A glutamate on a strand, flanked by lysine-bearing loops, marked the binding site on small ribosomal subunit protein eS6 from an unclassified Candidatus Micrarchaeota. The binder was an antibody Fv. All structures and binding effects described here came from computational prediction, not from experiment.

The target sequence was: MHRVKGDSMKIVFSDSKTGNSFQKEIEKAKESQLYGKTIGEKFDGGIIGLDGYTLEITGGSNREGTPMRKDVKGSRKTKAILGGGAGVRGLHRGQKIKKTVAGNTVGENTMQLNAKIAEAGAKPLADLGFTPKPKEAKPATEEKKK

The starting binder was: VH: QVQLQESGPGLVKPSETLSLTCTVSGFSLSSYHLHWVRQAPGKGLEWLGVIDTDRDTDYNTPFTSRLTISVDTSKNQFSLKLSSVTAADTAVYYCAREGLSYPDHWGQGTLVTVSS VL: EIVLTQSPDFQSVTPKEKVTITCRASQSVYAGLHWYQQKPDQSPKLLIKHADESASGIPSRFSGSGSGTDFTLTINSLEAEDAATYYCQQKFNDLITFGQGTKLEIK

Predicted starting complex, target first:
Amino acid sequence: MHRVKGDSMKIVFSDSKTGNSFQKEIEKAKESQLYGKTIGEKFDGGIIGLDGYTLEITGGSNREGTPMRKDVKGSRKTKAILGGGAGVRGLHRGQKIKKTVAGNTVGENTMQLNAKIAEAGAKPLADLGFTPKPKEAKPATEEKKK
Amino acid sequence: QVQLQESGPGLVKPSETLSLTCTVSGFSLSSYHLHWVRQAPGKGLEWLGVIDTDRDTDYNTPFTSRLTISVDTSKNQFSLKLSSVTAADTAVYYCAREGLSYPDHWGQGTLVTVSS
Amino acid sequence: EIVLTQSPDFQSVTPKEKVTITCRASQSVYAGLHWYQQKPDQSPKLLIKHADESASGIPSRFSGSGSGTDFTLTINSLEAEDAATYYCQQKFNDLITFGQGTKLEIK
């Protein structure tokens, strides 16, 4: 079973004033309003219910999890010679590798868009349905180890 | 209130560098993408380039070797330099601020004539 | 590189007529097509954003439609003050292009 039919793009946005992150799927019909925009561009938060807010694109990924990069033009997967940054790990000093990345442009294969709040609206995020996750009992396992 | 104002010499000699400054008020230069657009007399609008909030630039293809856009936040200014000008570069030059992926506020424009 | 071609280049029009201006993109820009009005000796003024959304303060007689490659600006019941040059504009993949312009004059 492939996840290609009616799956909607998810927007993950952050509030730099609080450090909180939130997410919301947008309606499939509204996705085309974002197509052609690039990392660093602003868009109207109303598309996800943030009336009066302005958001800025900071990154994203396609259906396969391939990350977008600001320094690579286009919306399609491409191989780029890279020295670091999104999608590139484990390089030695001065090393570059040829790596498949998604370009800087939002397209039809973009499944997740990362954004930050650029201008806040009149209503706080909680009034618009976005509240921080409550703390939970901590498990022993975390991402970090040696 | 958002305002943009172009300034610079109205006459430039061929082969020299055209240098313009856009002085802004009512917004932070560091928060918006900033554009230069020109219009030759009796002709249409021609986009020259943009500088983004990270100070990365994108230039229209015919200008990539001649155009430099830069920002001076301490003076609330951003600038255009176009080298090796010819009569074909005679135009009204506009600076503009980008809101939501389109220029939403424009300066009133300044005419630059390239003539010996 | 995306080229925008407007039609017509020039039209002489009578007040109260319906006027239609088209813009064709050389490749899909989805909904990323915007319309500007420029009167003589003035800066361009945004009319329509994202193909069909009116900018703030724009009279309701201006409307836009289309997506992909074919776009239309419509002026229902033209007013004398609408005599101007109209431009379509796109921004896709950080690059802006304008159409060549459509000049409307009043008969």
């Amino acid at each position: 079973m492939h996840r290609v039919k009616g799956d909607s793009m998810k927007i993950v946005f952050s509030d730099s004033k609080t450090g909180n992150s939130f997410q919301k799927e947008i309606e499939k019909a509204k996705e085309s309003q974002l197509y052609g925009k690039t990392i660093g561009e602003k868009f109207d938060g109303g598309i996800i219910g943030l009336d009066g807010y302005t958001l800025e694109i900071t990154g994203g990924s396609n259906r396969e999890g391939t990350p977008m990069r600001k320094d690579v033009k286009g919306s399609r997967k491409t191989k780029a010679i890279l020295g670091g940054g999104a999608g590139v790990r484990g390089l030695h000093r001065g090393q570059k590798i040829k790596k498949t990345v998604a370009g800087n442009t939002v397209g039809e294969n973009t499944m997740q868009l990362n954004a930050k709040i650029a201008e806040a609206g009149a209503k706080p995020l909680a009034d618009l349905g976005f509240t921080p996750k409550p703390k939970e009992a901590k498990p022993a396992t975390e991402e970090k180890k040696k | 209130q958002v305002q943009l104002q172009e300034s610079g010499p109205g006459l430039v000699k061929p082969s020299e560098t055209l240098s313009l400054t856009c002085t802004v008020s009512g917004f932070s230069l560091s928060s918006y993408h900033l554009h230069w657009v020109r219009q030759a007399p009796g002709k249409g609008l021609e986009w020259l380039g943009v500088i983004d909030t990270d100070r990365d630039t994108d230039y229209n293809t015919p200008f990539t070797s001649r155009l430099t856009i830069s920002v001076d936040t301490s003076k609330n200014q951003f600038s255009l330099k176009l080298s090796s000008v010819t009569a074909a570069d005679t135009a009204v030059y506009y600076c503009a601020r980008e809101g939501l992926s389109y220029p939403d506020h424009w300066g009133q424009g300044t005419l630059v004539t390239v003539s010996s | 590189e995306i080229v925008l071609t407007q039609s017509p280049d020039f039209q002489s029009v009578t007040p109260k007529e319906k006027v239609t201006i088209t813009c064709r993109a050389s490749q899909s820009v989805y909904a990323g097509l915007h319309w500007y009005q420029q009167k003589p000796d003035q800066s361009p003024k945004l009319l329509i954003k994202h193909a069909d959304e009116s900018a703030s303060g724009i009279p309701s007689r201006f409307s836009g439609s289309g997506s992909g490659t074919d776009f239309t600006l419509t002026i229902n019941s033209l007013e004398a003050e609408d005599a101007a040059t109209y431009y379509c504009q796109q921004k896709f993949n950080d690059l802006i292009t304008f159409g060549q312009g459509t000049k409307l004059e009043i008969k």

Binder residues are labelled HC (heavy chain) or LC (light chain) and numbered sequentially along each chain; unlabelled residues belong to the target. At the outset the glutamate, E41, formed a salt bridge with LC K91 and lay close to HC E98, while binder aspartates paired with K70 and K73. Each design was built on and compared with the best so far, called the reference.

HC L100Y, HC S101T and LC Y30S: predicted binding deteriorated sharply versus the starting reference. HC L100 had rested against K42, F43 and D44, HC S101 had hydrogen-bonded to K37 and E41, and LC Y30 had engaged Y35 and E108. The variant could not be placed reliably, so its contacts were unknown.

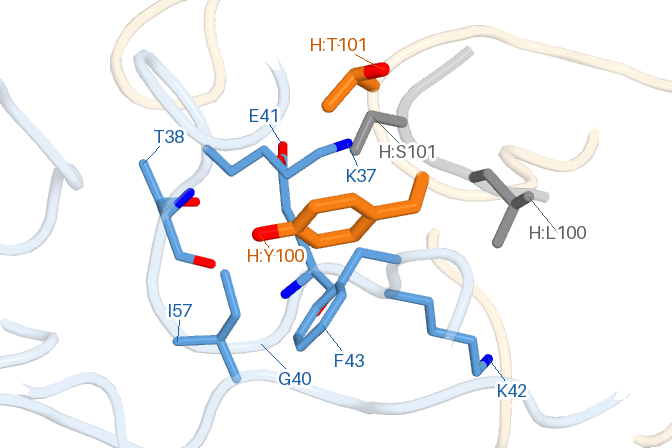
HC L100Y and HC S101T are overlaid on the earlier pose near K37, E41, K42 and F43, with old side chains gray, new ones orange and target residues blue. Here and below, any dashes link polar atoms that lie close in one sampled model; some don't hold up in repeat predictions, and the text doesn't count them.

Relative to the reference, HC L100Y with LC Y30S made the predicted interaction much weaker. Again no dependable pose emerged. The threonine was thus not needed for a large loss, which may have reflected crowding at HC 100, removal of the ring at LC 30, or both.

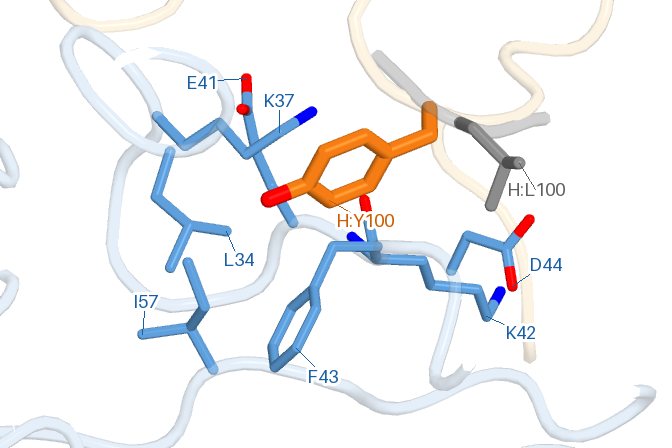
HC L100Y is overlaid on the earlier pose beside K42, F43 and D44.

When HC Y32H and LC N93G were applied, predicted binding went up. HC H32 gave up a hydrogen bond to E119 and only grazed K42. LC G93 lost bonds to G74 and T105 but kept the backbone bond to G36. Its neighbour LC D94 left T38 and E41 to settle against K73, plausibly easing repulsion between acids. Both mutations were retained.

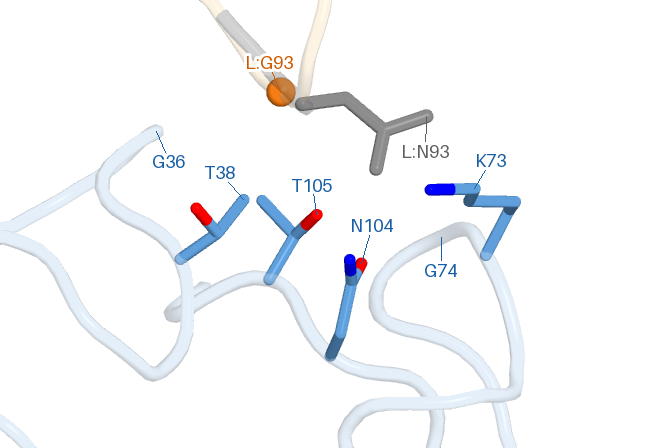
LC N93G is shown with G36, T38, K73, G74 and T105.

For HC S30T, HC D58N and LC H50E, the computed verdict was a gain. LC E50 turned a hydrogen bond with K37 into a salt bridge, a likely but unisolated contribution. HC N58 made the opposite exchange at K73, and HC 30 had no lasting contact in either form. All three entered the reference.

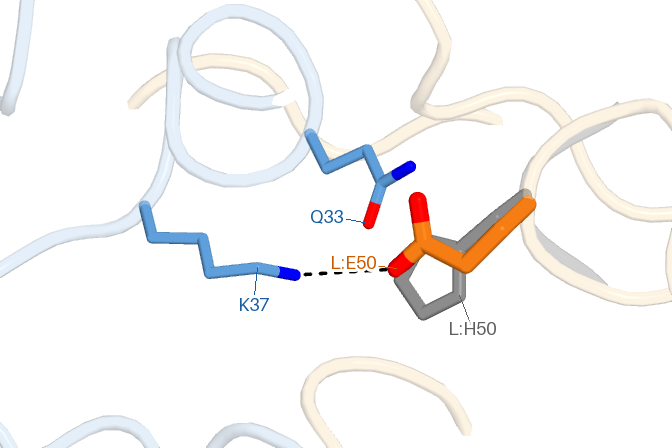
LC H50E is shown with Q33 and K37.

HC H33N and HC E98L: modelled binding worsened versus the reference. The histidine had bonded to the G40 backbone and lain against G40 and E41, whereas asparagine held neither. Leucine removed a like charge near E41 but scarcely reached it, and LC E50 lost its bridge to K37. Any electrostatic relief was apparently outweighed.

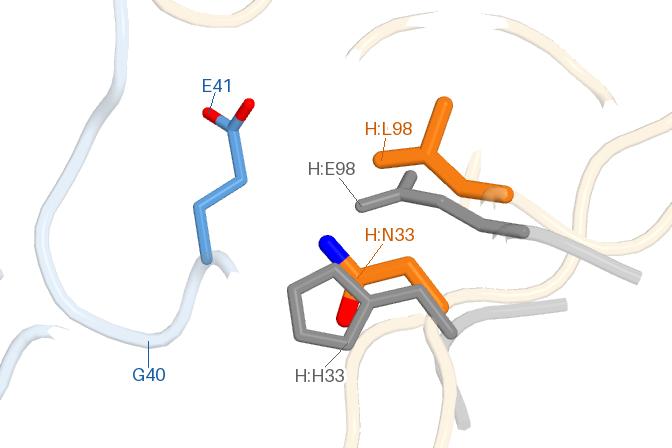
HC H33N and HC E98L appear beside G40 and E41.

Compared with the reference, LC F92L and LC D94M weakened the predicted interaction. The phenylalanine had covered Y35, G36 and T105, of which leucine reached only G36. Uncharged methionine forfeited the salt bridge to K73 and the hydrogen bond to N104. LC Y30 also lost its bond to E108.

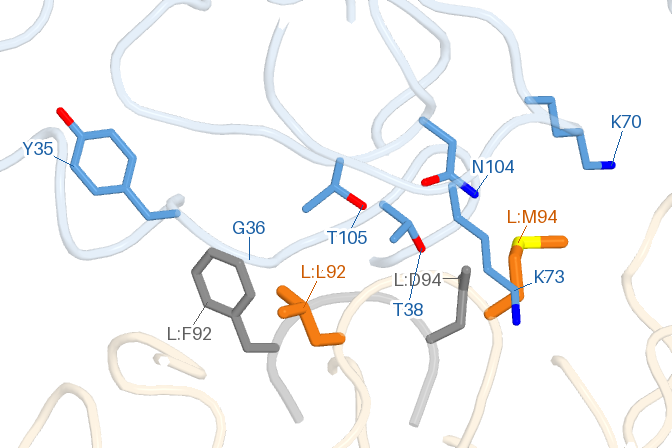
LC D94M and LC F92L appear with Y35, G36, K73, N104 and T105.

With HC S31K and LC G93F in place, expected binding went down. HC 31 kept its bond to K42, which ran through the backbone. LC F93 leaned on G74 and T105 but lost the G36 bond, and LC D94 returned towards E41. Since asparagine at LC 93 had accompanied the same arrangement of acids, glycine may have let the loop hold them apart.

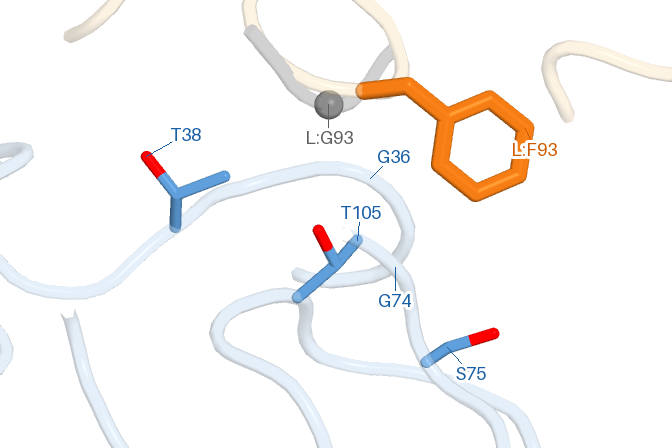
LC G93F is drawn with G36, G74 and T105.

The predicted verdict on HC E98Y and LC D94K was a large loss. The tyrosine removed an acid near E41 but found no stable partner. The lysine lay against T38, abandoning K73 and N104, as might be expected of a positive charge replacing a lysine's acidic partner.

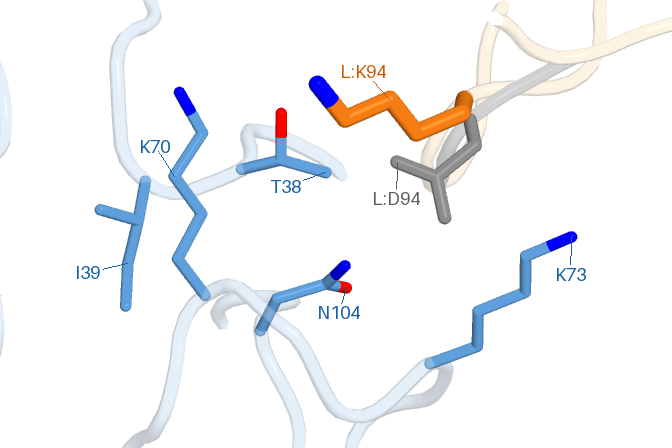
LC D94K is drawn with T38, K73 and N104.

HC S101T, LC E50S and LC F92P: computed binding fell far below that of the reference. The original residues had supplied hydrogen bonds to K37, E41 and K42, a salt bridge to K37, and aromatic packing around G36, respectively. Without a trustworthy pose for the variant, the loss could not be traced to particular contacts.

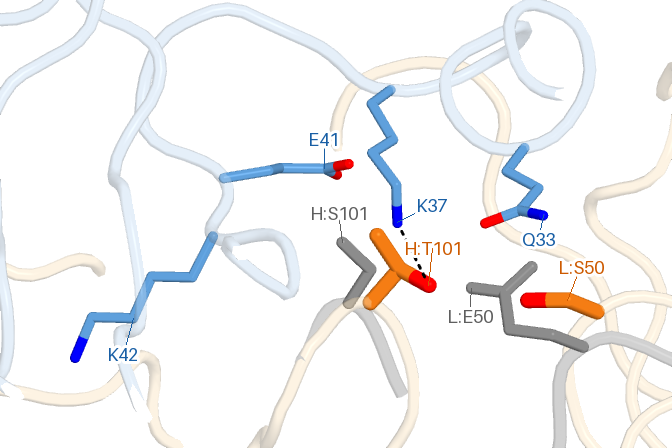
HC S101T and LC E50S are shown near K37, E41 and K42.

Relative to the reference, HC S31V and HC D52Y made the modelled interaction far weaker. Valine preserved the backbone bond to K42. Tyrosine lost the salt bridge to K70 and gained nothing steady, while HC D56 released K70 and HC N58 released K73. A bulky neutral ring probably disrupted this acidic loop.

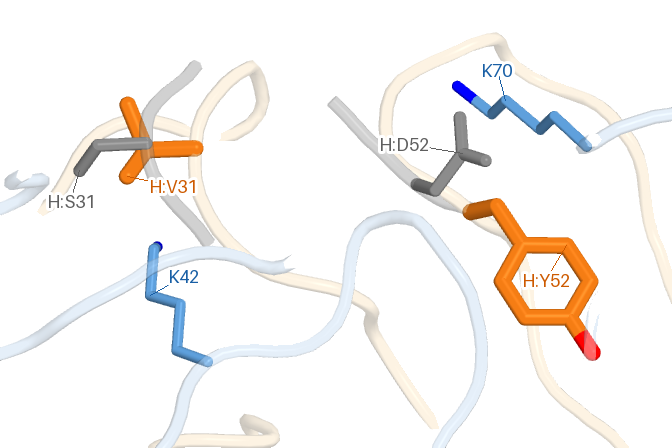
HC S31V and HC D52Y are shown with K42 and K70.

When HC H32Y, HC H33Y and HC T53K were introduced, predicted binding dropped steeply. HC Y32 regained the bond to E119, HC Y33 bonded to the backbone of I39 instead of G40, and the previously unengaged HC 53 formed a salt bridge with E56. HC S101 lost its bond to K42, and LC D94 its packing on K73. These mixed changes did not explain so large a decline.

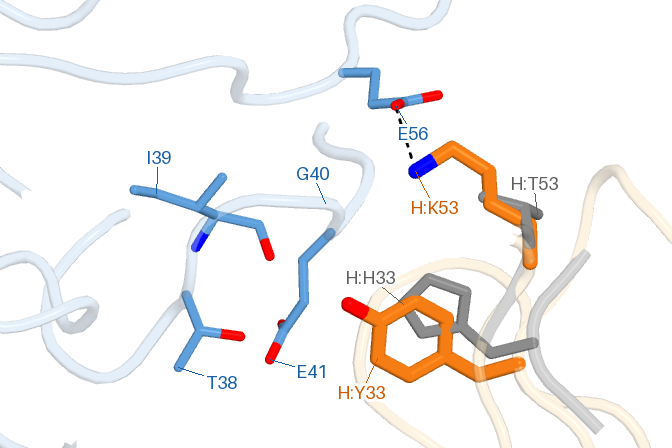
HC H33Y and HC T53K appear with I39, G40, E41 and E56.

For HC E98Q and LC G32N, the modelled verdict was a gain. Glutamine, similar in size to glutamate but neutral, replaced a like-charge encounter with a hydrogen bond to E41. LC N32 bonded to K37 and the Y35 backbone, where glycine had made no lasting contact. HC S101 traded its bonds to E41 and K42 for packing on K37. Either mutation could have driven the improvement, and both were carried forward.

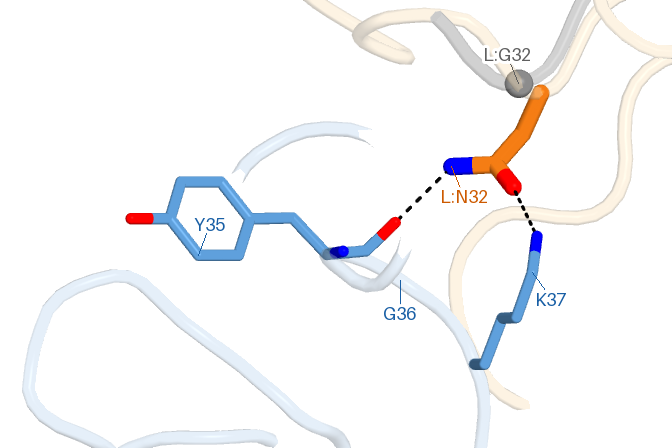
LC G32N appears beside Y35, G36 and K37.

HC S101T, LC Y30G and LC D94M: expected binding deteriorated greatly versus the reference. Threonine lay against K37 and E41 without the serine's hydrogen bond to K37. Glycine surrendered Y35 and E108, and methionine touched T38 and K73 without the salt bridge or the N104 bond. Packing seemed a poor substitute for these polar contacts.

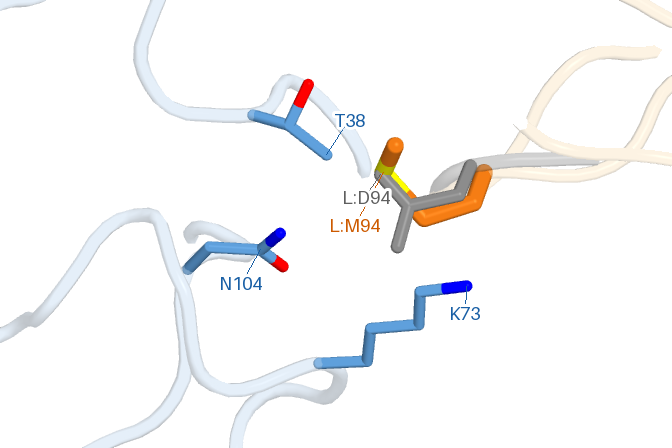
LC D94M is drawn with T38, K73 and N104.

Against the reference, HC H33N and HC Q98L made the computed interaction weaker. Asparagine merely brushed G40, losing the histidine's hydrogen bond there and its packing on E41. Leucine, having no side-chain donor, could not reproduce the glutamine's bond to E41. HC S101 recovered its own bond to E41, evidently without compensating.

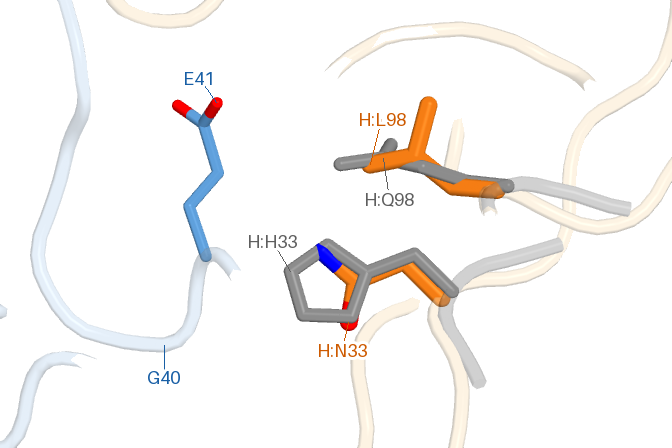
HC H33N and HC Q98L are drawn with G40 and E41.

Once HC N58Q and HC Q98Y were applied, predicted binding went down. Their respective hydrogen bonds to K73 and E41 gave way to glancing contacts. Both replacements could in principle form hydrogen bonds, which suggested that length and shape mattered as well as polarity.

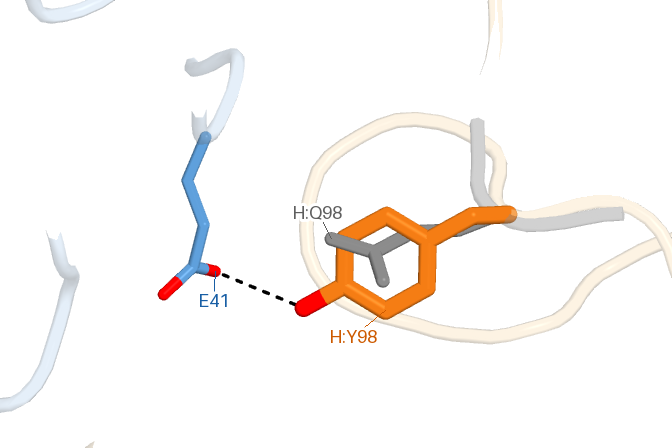
HC Q98Y is shown beside E41.

The computed verdict on HC H32W and LC K91N was a large loss. Tryptophan packed against K42 and E119, where histidine had only skimmed K42. The short, neutral asparagine, however, lost the salt bridge to E41, the more plausible cause, although the two mutations were not separated.

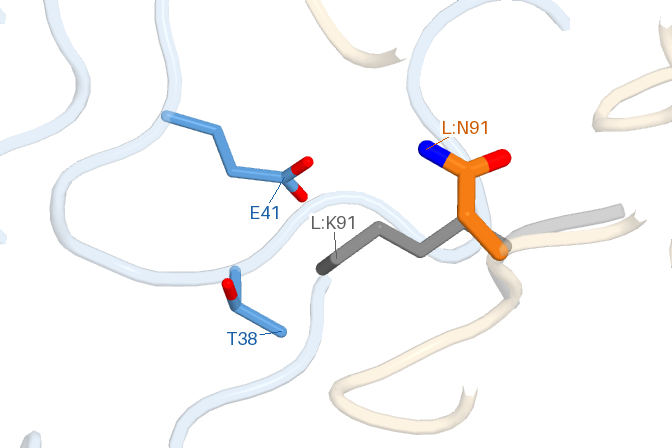
LC K91N is shown with T38 and E41.

The best design overall combined HC S30T, HC Y32H, HC D58N and HC E98Q with LC G32N, LC H50E and LC N93G. It was predicted to bind far better than the starting antibody, and its interface was modelled with confidence.

Its sequence was: VH: QVQLQESGPGLVKPSETLSLTCTVSGFSLTSHHLHWVRQAPGKGLEWLGVIDTDRDTNYNTPFTSRLTISVDTSKNQFSLKLSSVTAADTAVYYCARQGLSYPDHWGQGTLVTVSS VL: EIVLTQSPDFQSVTPKEKVTITCRASQSVYANLHWYQQKPDQSPKLLIKEADESASGIPSRFSGSGSGTDFTLTINSLEAEDAATYYCQQKFGDLITFGQGTKLEIK

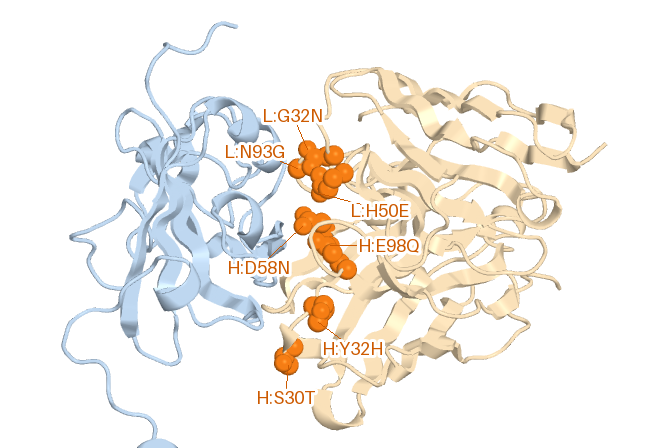
The final complex is shown with the target pale blue, the binder pale orange and side chains differing from the start as orange spheres.

Because mutations always came in groups, preferences at single positions remained inferences. Around E41, the predictions favored a positive charge at LC 91, a neutral glutamine donor at HC 98, and a histidine at HC 33 that also reached the G40 backbone. The target's lysines were best served by acids and small polar groups: HC D52, HC D54 and HC D56 for K70; LC D94 and HC N58 for K73; and LC E50, LC N32 and HC S101 for K37. Packing came from aromatic rings at LC 30 and LC 92 on Y35 and from HC L100 on K42 and F43, while glycine suited LC 93 beside G36. The predictions disfavored acids close to E41, hydrophobic or bulkier replacements for these polar partners, and added packing at the expense of the salt bridges made by HC D52, LC K91 and LC D94.